Client: The target is the phage gp6-like head-tail connector protein from unclassified Muribaculaceae: MTDLERLRQQCRIDFEDPATDSLLLSLQRQGEAFVLSRVNRTREELVEIGGGEWPEDLRLAVLVFVADHYANPEGRERPNLTLEYLVRPYQRLTV

The starting minibinder is: MEKLLKTLKRLIDHLKEQGEEGAEDTLQAIRFLLSFIKDEAEDNPDVQYYIDKFFDMYDTGNYTFEEILDVLDKIVDELEN

In silico complex, binder last:
């Protein structure tokens, strides 16, 4: 199952629609940027940590981001604490 | 699989700490994670069954907090056996 298929299933999208798929892919890019900003690391560092691809926890965090923003396009009143929980172990320590 | 199971246990612990009122965000993350686990556990019909049961409960909203936690505990049990 592809990540796009997972997103459609989670967001209850019953059939393929190019406009909706384009929105989901745009949100995926935004989710990746969010994760990179929160962990304060480069894409190359994340691939290295994950052994050739992003760690599963961070890949999960991107999917959570996309579903959350698809359901709440205007934004939410409180932060998504689960999303923060997923990214926290990968944050760069500043010494 | 070990990494996915570790993450699942962390999310279940988080879910139990939040309680029913805070559960929706964590259950959403768990649903994505179980989709990955289902792909890796193709040869385990008991895992497939309980993950599909979770999907039905979550997707229809037809569950109590205790019921969906019980299913999650069973998934962990099957993955550890």
């Amino acid at each position: 199952m592809t990540d796009l298929e997972r997103l459609r299933q989670q967001c209850r999208i019953d059939f393929e629609d190019p406009a909706t798929d384009s929105l989901l892919l745009s949100l995926q890019r935004q989710g990746e940027a969010f994760v990179l900003s929160r962990v304060n690391r480069t894409r190359e560092e994340l691939v290295e940590i994950g052994g050739g691809e992003w760690p599963e926890d961070l890949r999960l965090a991107v999917l959570v981001f996309v579903a959350d923003h698809y359901a709440n396009p205007e934004g939410r009143e409180r932060p998504n604490l689960t999303l923060e929980y997923l990214v926290r172990p990968y944050q760069r320590l500043t010494v | 699989m070990e990494k996915l199971l570790k993450t699942l246990k962390r999310l279940i612990d988080h879910l139990k700490e939040q309680g029913e009122e805070g559960a929706e965000d964590t259950l959403q993350a768990i649903r994505f994670l179980l989709s990955f686990i289902k792909d890796e556990a193709e040869d385990n019909p008991d895992v497939q069954y309980y993950i599909d049961k979770f999907f039905d409960m979550y997707d229809t909203g037809n569950y109590t907090f205790e019921e969906i936690l019980d299913v999650l505990d069973k998934i962990v049990d099957e993955l550890e056996n």

Consultant: Every structure and outcome here is a prediction, with no binding measurements behind it.

Client: The first mutant is D43N, in a binder loop with no lasting target contact. Is predicted binding diminished?

Consultant: No, it is about the same. N43 makes no lasting contact either, so the charge here probably matters little. The starting design remains the parent, the best so far, on which the next mutant is built.

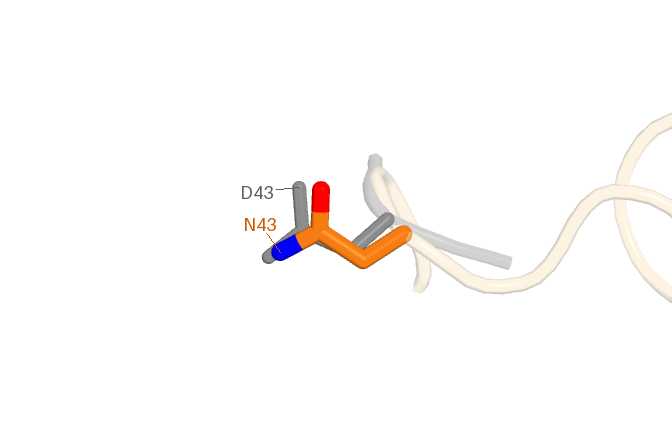
The binder's D43N change, with the old side chain gray and the new one orange; target residues, blue in close-ups, are too distant to appear. Each close-up shows one of several predicted models, with close polar atoms joined by dashes; the text follows the consensus of the predictions, so the two can differ.

Client: T26D/F32L changes helix 2. T26 hydrogen-bonds to target T82, while F32 lies against target R6, L7, Q10, L60, L63, V64 and A67. How does it rank against the parent?

Consultant: Above it in predicted binding, so this becomes the parent. D26 keeps the T82 bonds, and L32 touches only target Q10, L63 and V64. Binder H14 also reaches target L81. The contacts don't clearly explain the gain, and neither change can be credited alone.

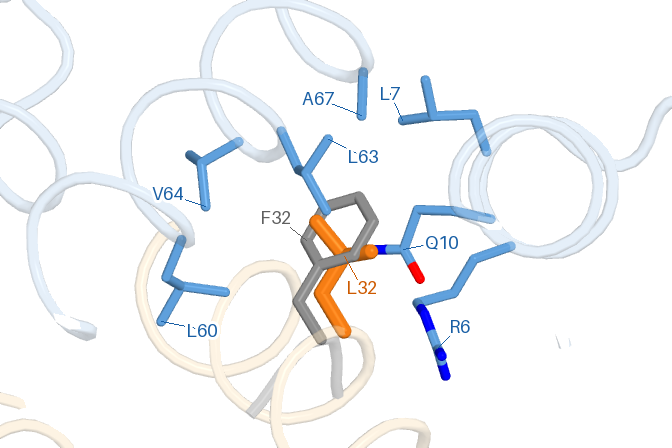
F32L amid target R6, Q10, L60, L63 and V64.

Client: L33, in helix 2, rests on target L60. Is modelled binding increased, decreased or unchanged by L33F?

Consultant: Essentially unchanged, and the parent stays. F33 keeps target L60 and reaches E56, while binder S35 loses a backbone hydrogen bond to target R6. Either hydrophobic side chain seems adequate.

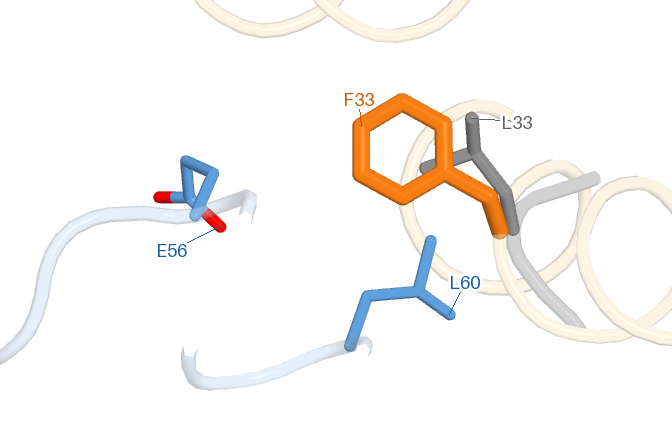
L33F beside target E56 and L60.

Client: S35, also in helix 2, touches and hydrogen-bonds to target R6. Is S35Q expected to bind more tightly or more loosely?

Consultant: Neither, so it isn't kept. Q35 bonds to the backbone of target R6 and to target Q10, apparently trading one set of polar contacts for a comparable one.

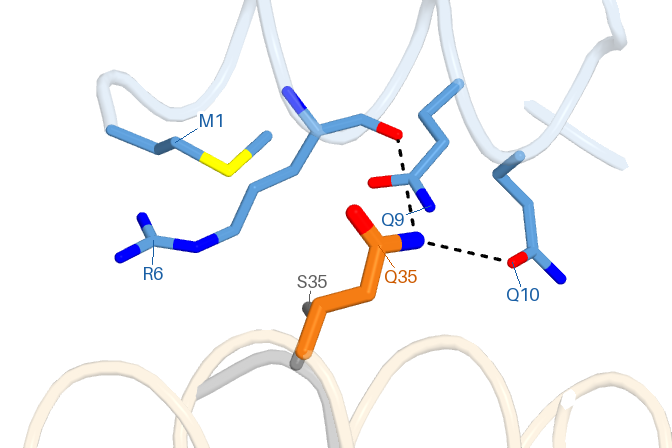
S35Q near target M1, R6, Q9 and Q10.

Client: Q28K/D39N alters two helix 2 residues. Q28 has a backbone hydrogen bond to target Q10, and D39 a salt bridge to target R6. Does it reduce affinity?

Consultant: Yes, predicted affinity falls, and we keep the parent. K28 retains the backbone bond, but neutral N39 only grazes target R6. Losing the charge pair is a plausible cause, though the lysine may contribute.

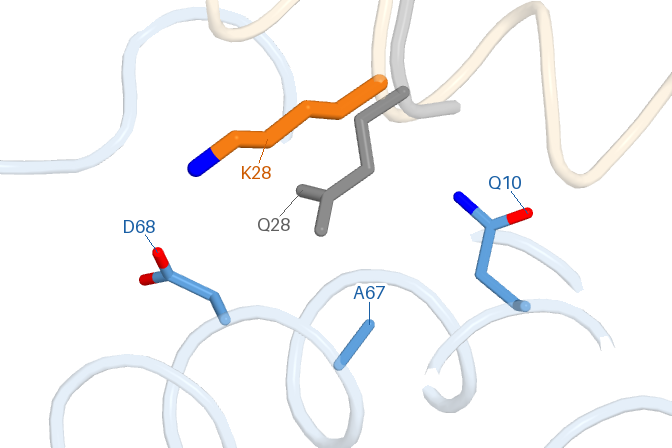
Q28K with target Q10, A67 and D68.

Client: In T7H/D39Q, helix 1's T7 starts out hydrogen-bonded to target D57, and D39 paired with target R6. Is binding diminished?

Consultant: Yes, greatly in the prediction, so it is dropped. H7 bonds to target E56 and D57, but binder R10 and L11 lose touch with target P89 and L86, respectively. Q39 offers R6 only a hydrogen bond. A bulkier residue may disturb helix 1 while the missing salt bridge loosens helix 2.

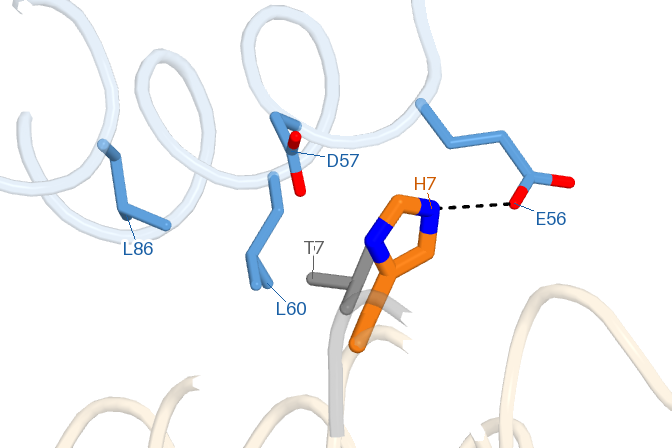
T7H among target E56, D57, L60 and L86.

Client: R31, in helix 2, leans on target Q10, and helix 3's D59 has a backbone hydrogen bond to target R12. Where does R31L/D59W rank?

Consultant: Level with the parent in computed binding, so the parent stands. L31 still meets target Q10, and W59 lies against target R12 without the hydrogen bond. Neither original charge appears essential.

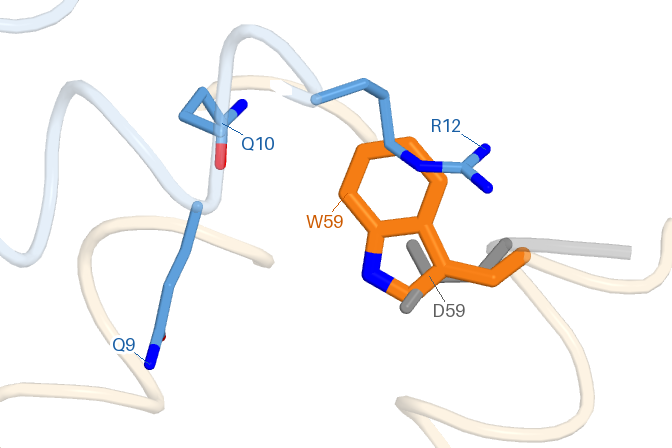
D59W near target Q9, Q10 and R12.

Client: K3L/R10Y changes helix 1. K3 touches target E56. R10 forms a salt bridge with target D57, hydrogen-bonds to Y85 and touches Y85 and P89. How would you classify the predicted effect?

Consultant: As a large decrease, and it is discarded. The binder adopts a different pose, with L3 against target E56, D57, L60 and L86, and Y10 merely resting on Y85. Tyrosine cannot supply arginine's positive charge, which may help position the helix.

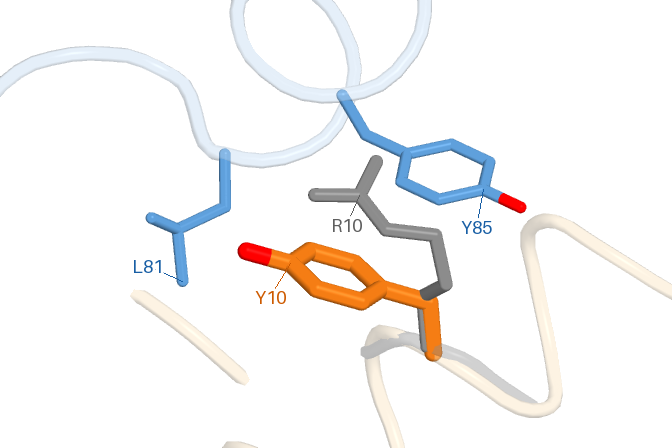
R10Y with target L81 and Y85, the old binder overlaid on the new pose.

Client: R10Y/L11Y replaces that same arginine and its neighbor L11, which sits against target L86. Tighter or looser?

Consultant: Far looser in the model, so the parent stays. The pose shifts: Y10 keeps only its contact with target Y85, and Y11 meets target T82 in place of L86. Binder T7 also loses its bond to target D57. Both of helix 1's links to that aspartate are gone, which may account for the drop.

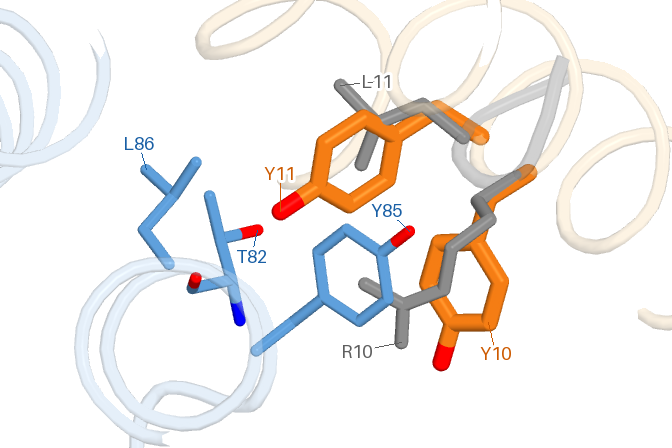
R10Y/L11Y with target T82, Y85 and L86, the old binder overlaid on the new pose.

Client: H14, in helix 1, touches target L81 and Y85, while helix 2's A29 just brushes target L60, V64 and T82. Does H14F/A29Q reduce affinity?

Consultant: Yes, predicted affinity drops sharply, and it isn't kept. No reliable placement of the binder emerges, so there are no new contacts to interpret. Glutamine might be too big for alanine's space, but this pair alone can't establish that.

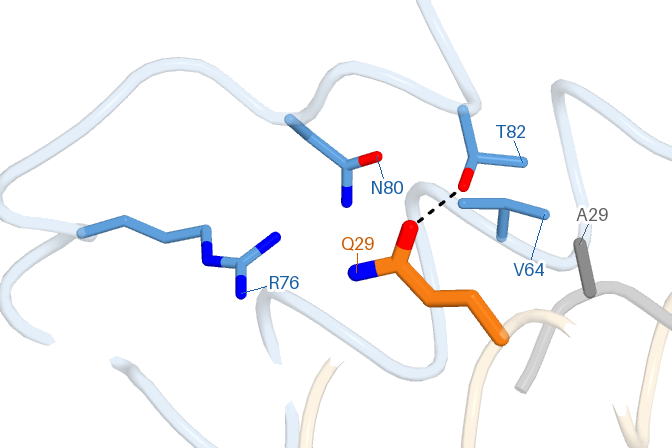
A29Q with target V64, R76, N80 and T82.

Client: Q28V replaces the glutamine whose backbone bonds to target Q10. Is binding diminished?

Consultant: No, it is predicted to be enhanced, and this is the new parent. V28 nestles against target Q10, binder R31 eases away, and binder Y58 gains a hydrogen bond to Q10. The compact valine may leave room for that arrangement.

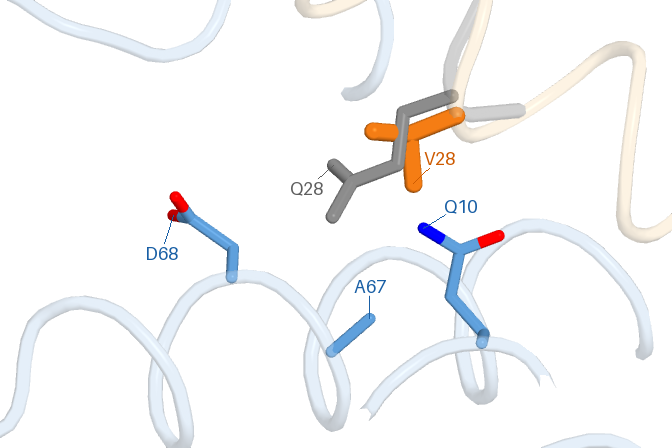
Q28V beside target Q10, A67 and D68.

Client: Y58F removes the hydroxyl from that helix 3 tyrosine, which bonds to target Q10. How does it rank?

Consultant: Below the parent in predicted binding, so Y58 stays. F58 only skims target Q10 and R12. With the ring preserved and the hydrogen bond gone, the hydroxyl looks like the useful part.

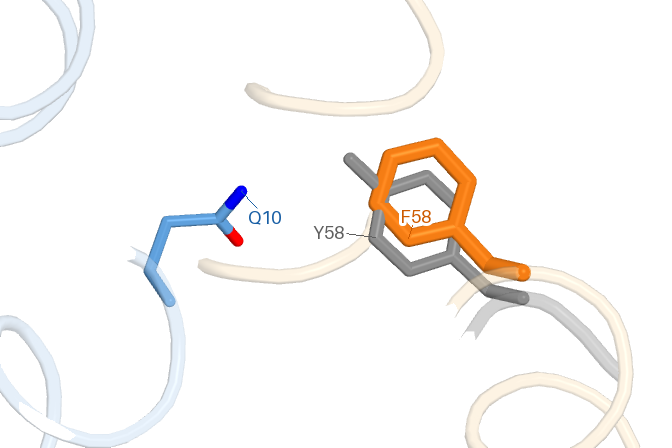
Y58F next to target Q10.

Client: R31 now only grazes target Q9 and Q10, and D59 has its backbone bond to target R12. Does R31N/D59A increase modelled binding, decrease it or leave it unchanged?

Consultant: It is about unchanged, so we keep the parent. N31 hydrogen-bonds to target Q10, and A59 retains the R12 bond, which needs no particular side chain. Both positions again look tolerant.

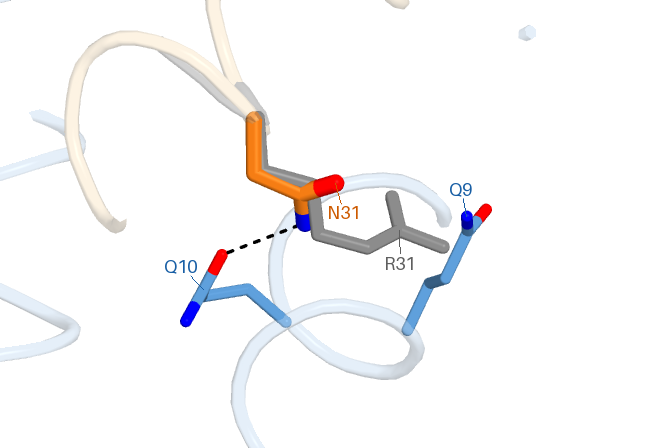
R31N near target Q9 and Q10.

Client: In H14F/N81S, H14 starts against target L81 and Y85, and the binder's terminal N81 has no lasting contact. Tighter or looser?

Consultant: Tighter by prediction, making this the parent. F14 spans target L81, T82 and Y85, while S81 still has no lasting contact. A hydrophobic ring plausibly suits that largely nonpolar patch, though the changes aren't separated. This also points to A29Q as the likelier problem in H14F/A29Q.

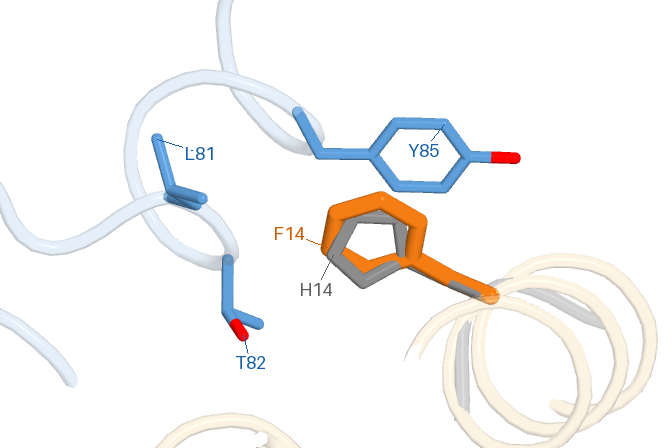
H14F against target L81, T82 and Y85.

Client: R10Y/Y58S replaces the arginine that binds target D57 and Y85, and the tyrosine bonded to target Q10. Does it reduce affinity?

Consultant: Yes, expected affinity falls steeply, and it is set aside. Y10 touches target Y85 and P89 and bonds to the Y85 backbone, but the salt bridge is gone. S58 is too short to reach target Q10. Every R10Y mutant fares badly, which implicates that change, although each carries a second one.

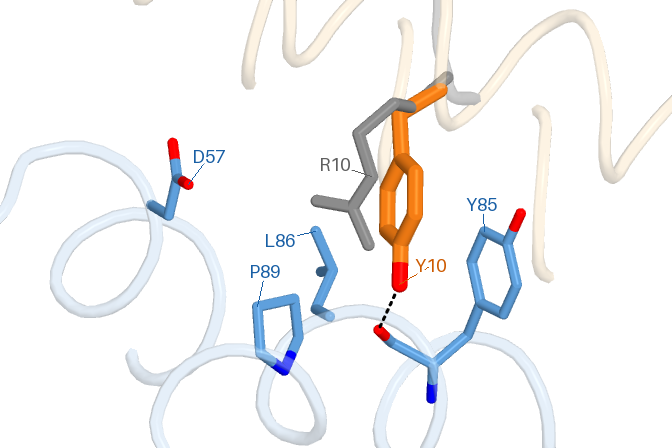
R10Y among target D57, Y85, L86 and P89.

Client: K3 only brushes target E56, and L32 touches target R6, Q10, L63 and V64. Is binding diminished in K3R/L32F?

Consultant: No, it is predicted to hold steady, and the parent stays. R3 remains peripheral, while F32 regains target L7, L60 and A67. The broader contact brings no evident benefit, so this patch seems to accept either leucine or phenylalanine.

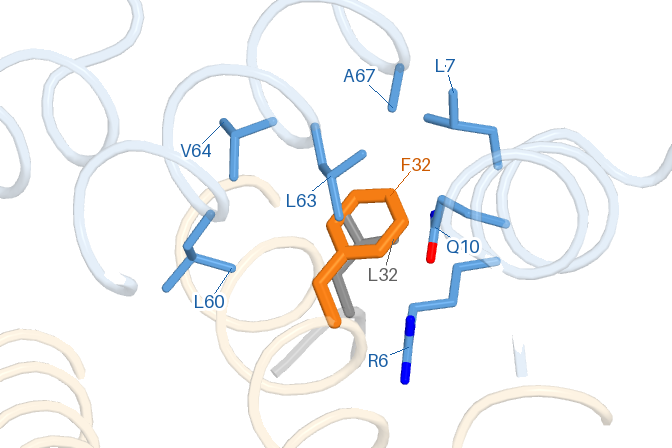
L32F amid target R6, L7, Q10, L60, L63, V64 and A67.

Client: K3L/Q18H changes both ends of helix 1, where K3 grazes target E56 and Q18 grazes target L81 and T82. Where does it rank?

Consultant: Level in computed binding, so it isn't carried forward. L3 settles against target E56 and D57, and H18 makes no lasting contact. K3L appears tolerable, strengthening the case against R10Y in their earlier pairing.

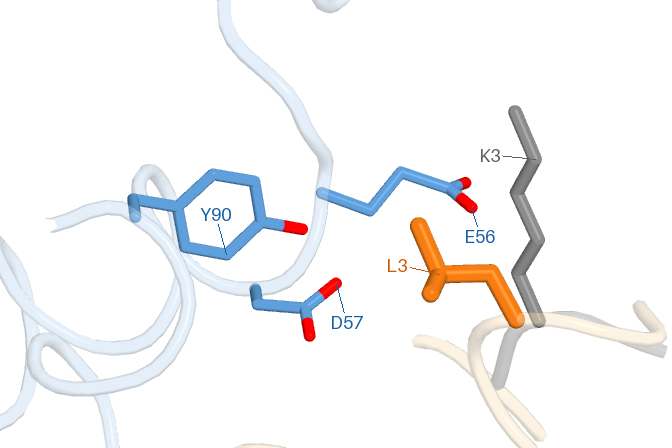
K3L near target E56, D57 and Y90.

Client: T7 touches and hydrogen-bonds to target D57, and V28 rests on target Q10. How would you classify the predicted effect of T7R/V28I?

Consultant: As a large decrease, so the parent stands. I28 still meets target Q10. R7 forms a salt bridge with target D57, but binder R10 loses its own, along with its bond to the target Y85 backbone. The new arginine seems to displace the old, though isoleucine may share the blame.

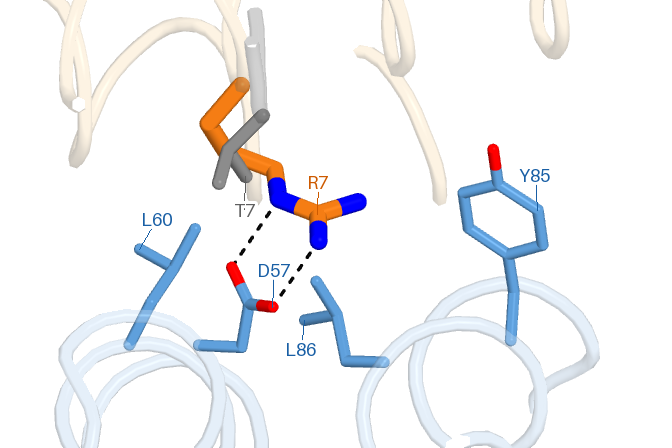
T7R among target D57, L60, Y85 and L86.

Client: In L32N/D39P, L32 starts against target R6, Q10, L63 and V64, while D39 pairs with target R6 and bonds to the M1 backbone. Tighter or looser?

Consultant: Much looser in the prediction, and it is dropped. N32 touches target Q10 and L60 but leaves L63 and V64, and P39 has no lasting contact. Binder D26 also loses a bond to target T82. A polar amide probably suits the hydrophobic patch poorly, and proline both removes the charge and may distort the helix.

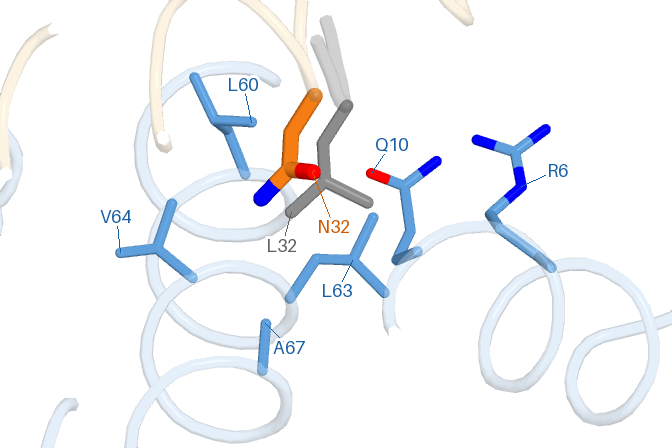
L32N amid target R6, Q10, L60, L63, V64 and A67.

Client: Which design is best overall?

Consultant: The one carrying H14F/T26D/Q28V/F32L/N81S. It has a confidently modelled interface and is predicted to bind far better than the starting design: MEKLLKTLKRLIDFLKEQGEEGAEDDLVAIRLLLSFIKDEAEDNPDVQYYIDKFFDMYDTGNYTFEEILDVLDKIVDELES

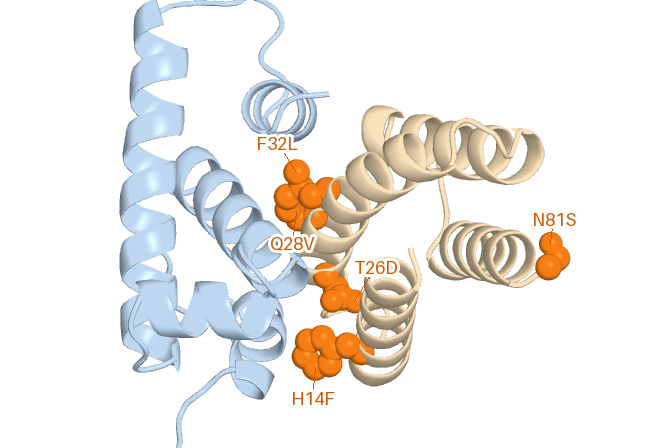
The final complex, with the target pale blue, the binder pale orange and the side chains that differ from the start as orange spheres.

Client: What does this target want from a binder?

Consultant: The predictions favor hydrophobic contacts flanked by well-placed polar ones. On helix 1, they favor arginine at 10 for target D57 and Y85, with a small hydrogen-bonding threonine at 7. L11 covers target L86, and phenylalanine at 14 appears to suit target L81, T82 and Y85.

On helix 2, they favor leucine or phenylalanine at 32 and 33, facing target L60, L63 and V64, and aspartate at 39 for target R6. Binder S35 and F36 also meet R6, while D25 pairs with target R76 and D26 bonds to target T82. Valine at 28 and helix 3's tyrosine at 58 together engage target Q10, and these two have the clearest support from single changes.

Binder positions 3, 18, 31, 43 and 59 look permissive. The predictions argue against losing the hydroxyl at 58 and, on the evidence of paired changes, against removing the charge at 10 or 39, enlarging 7 or 29, or making 32 polar. Extra contacts alone are a poor guide, especially when they displace an existing salt bridge.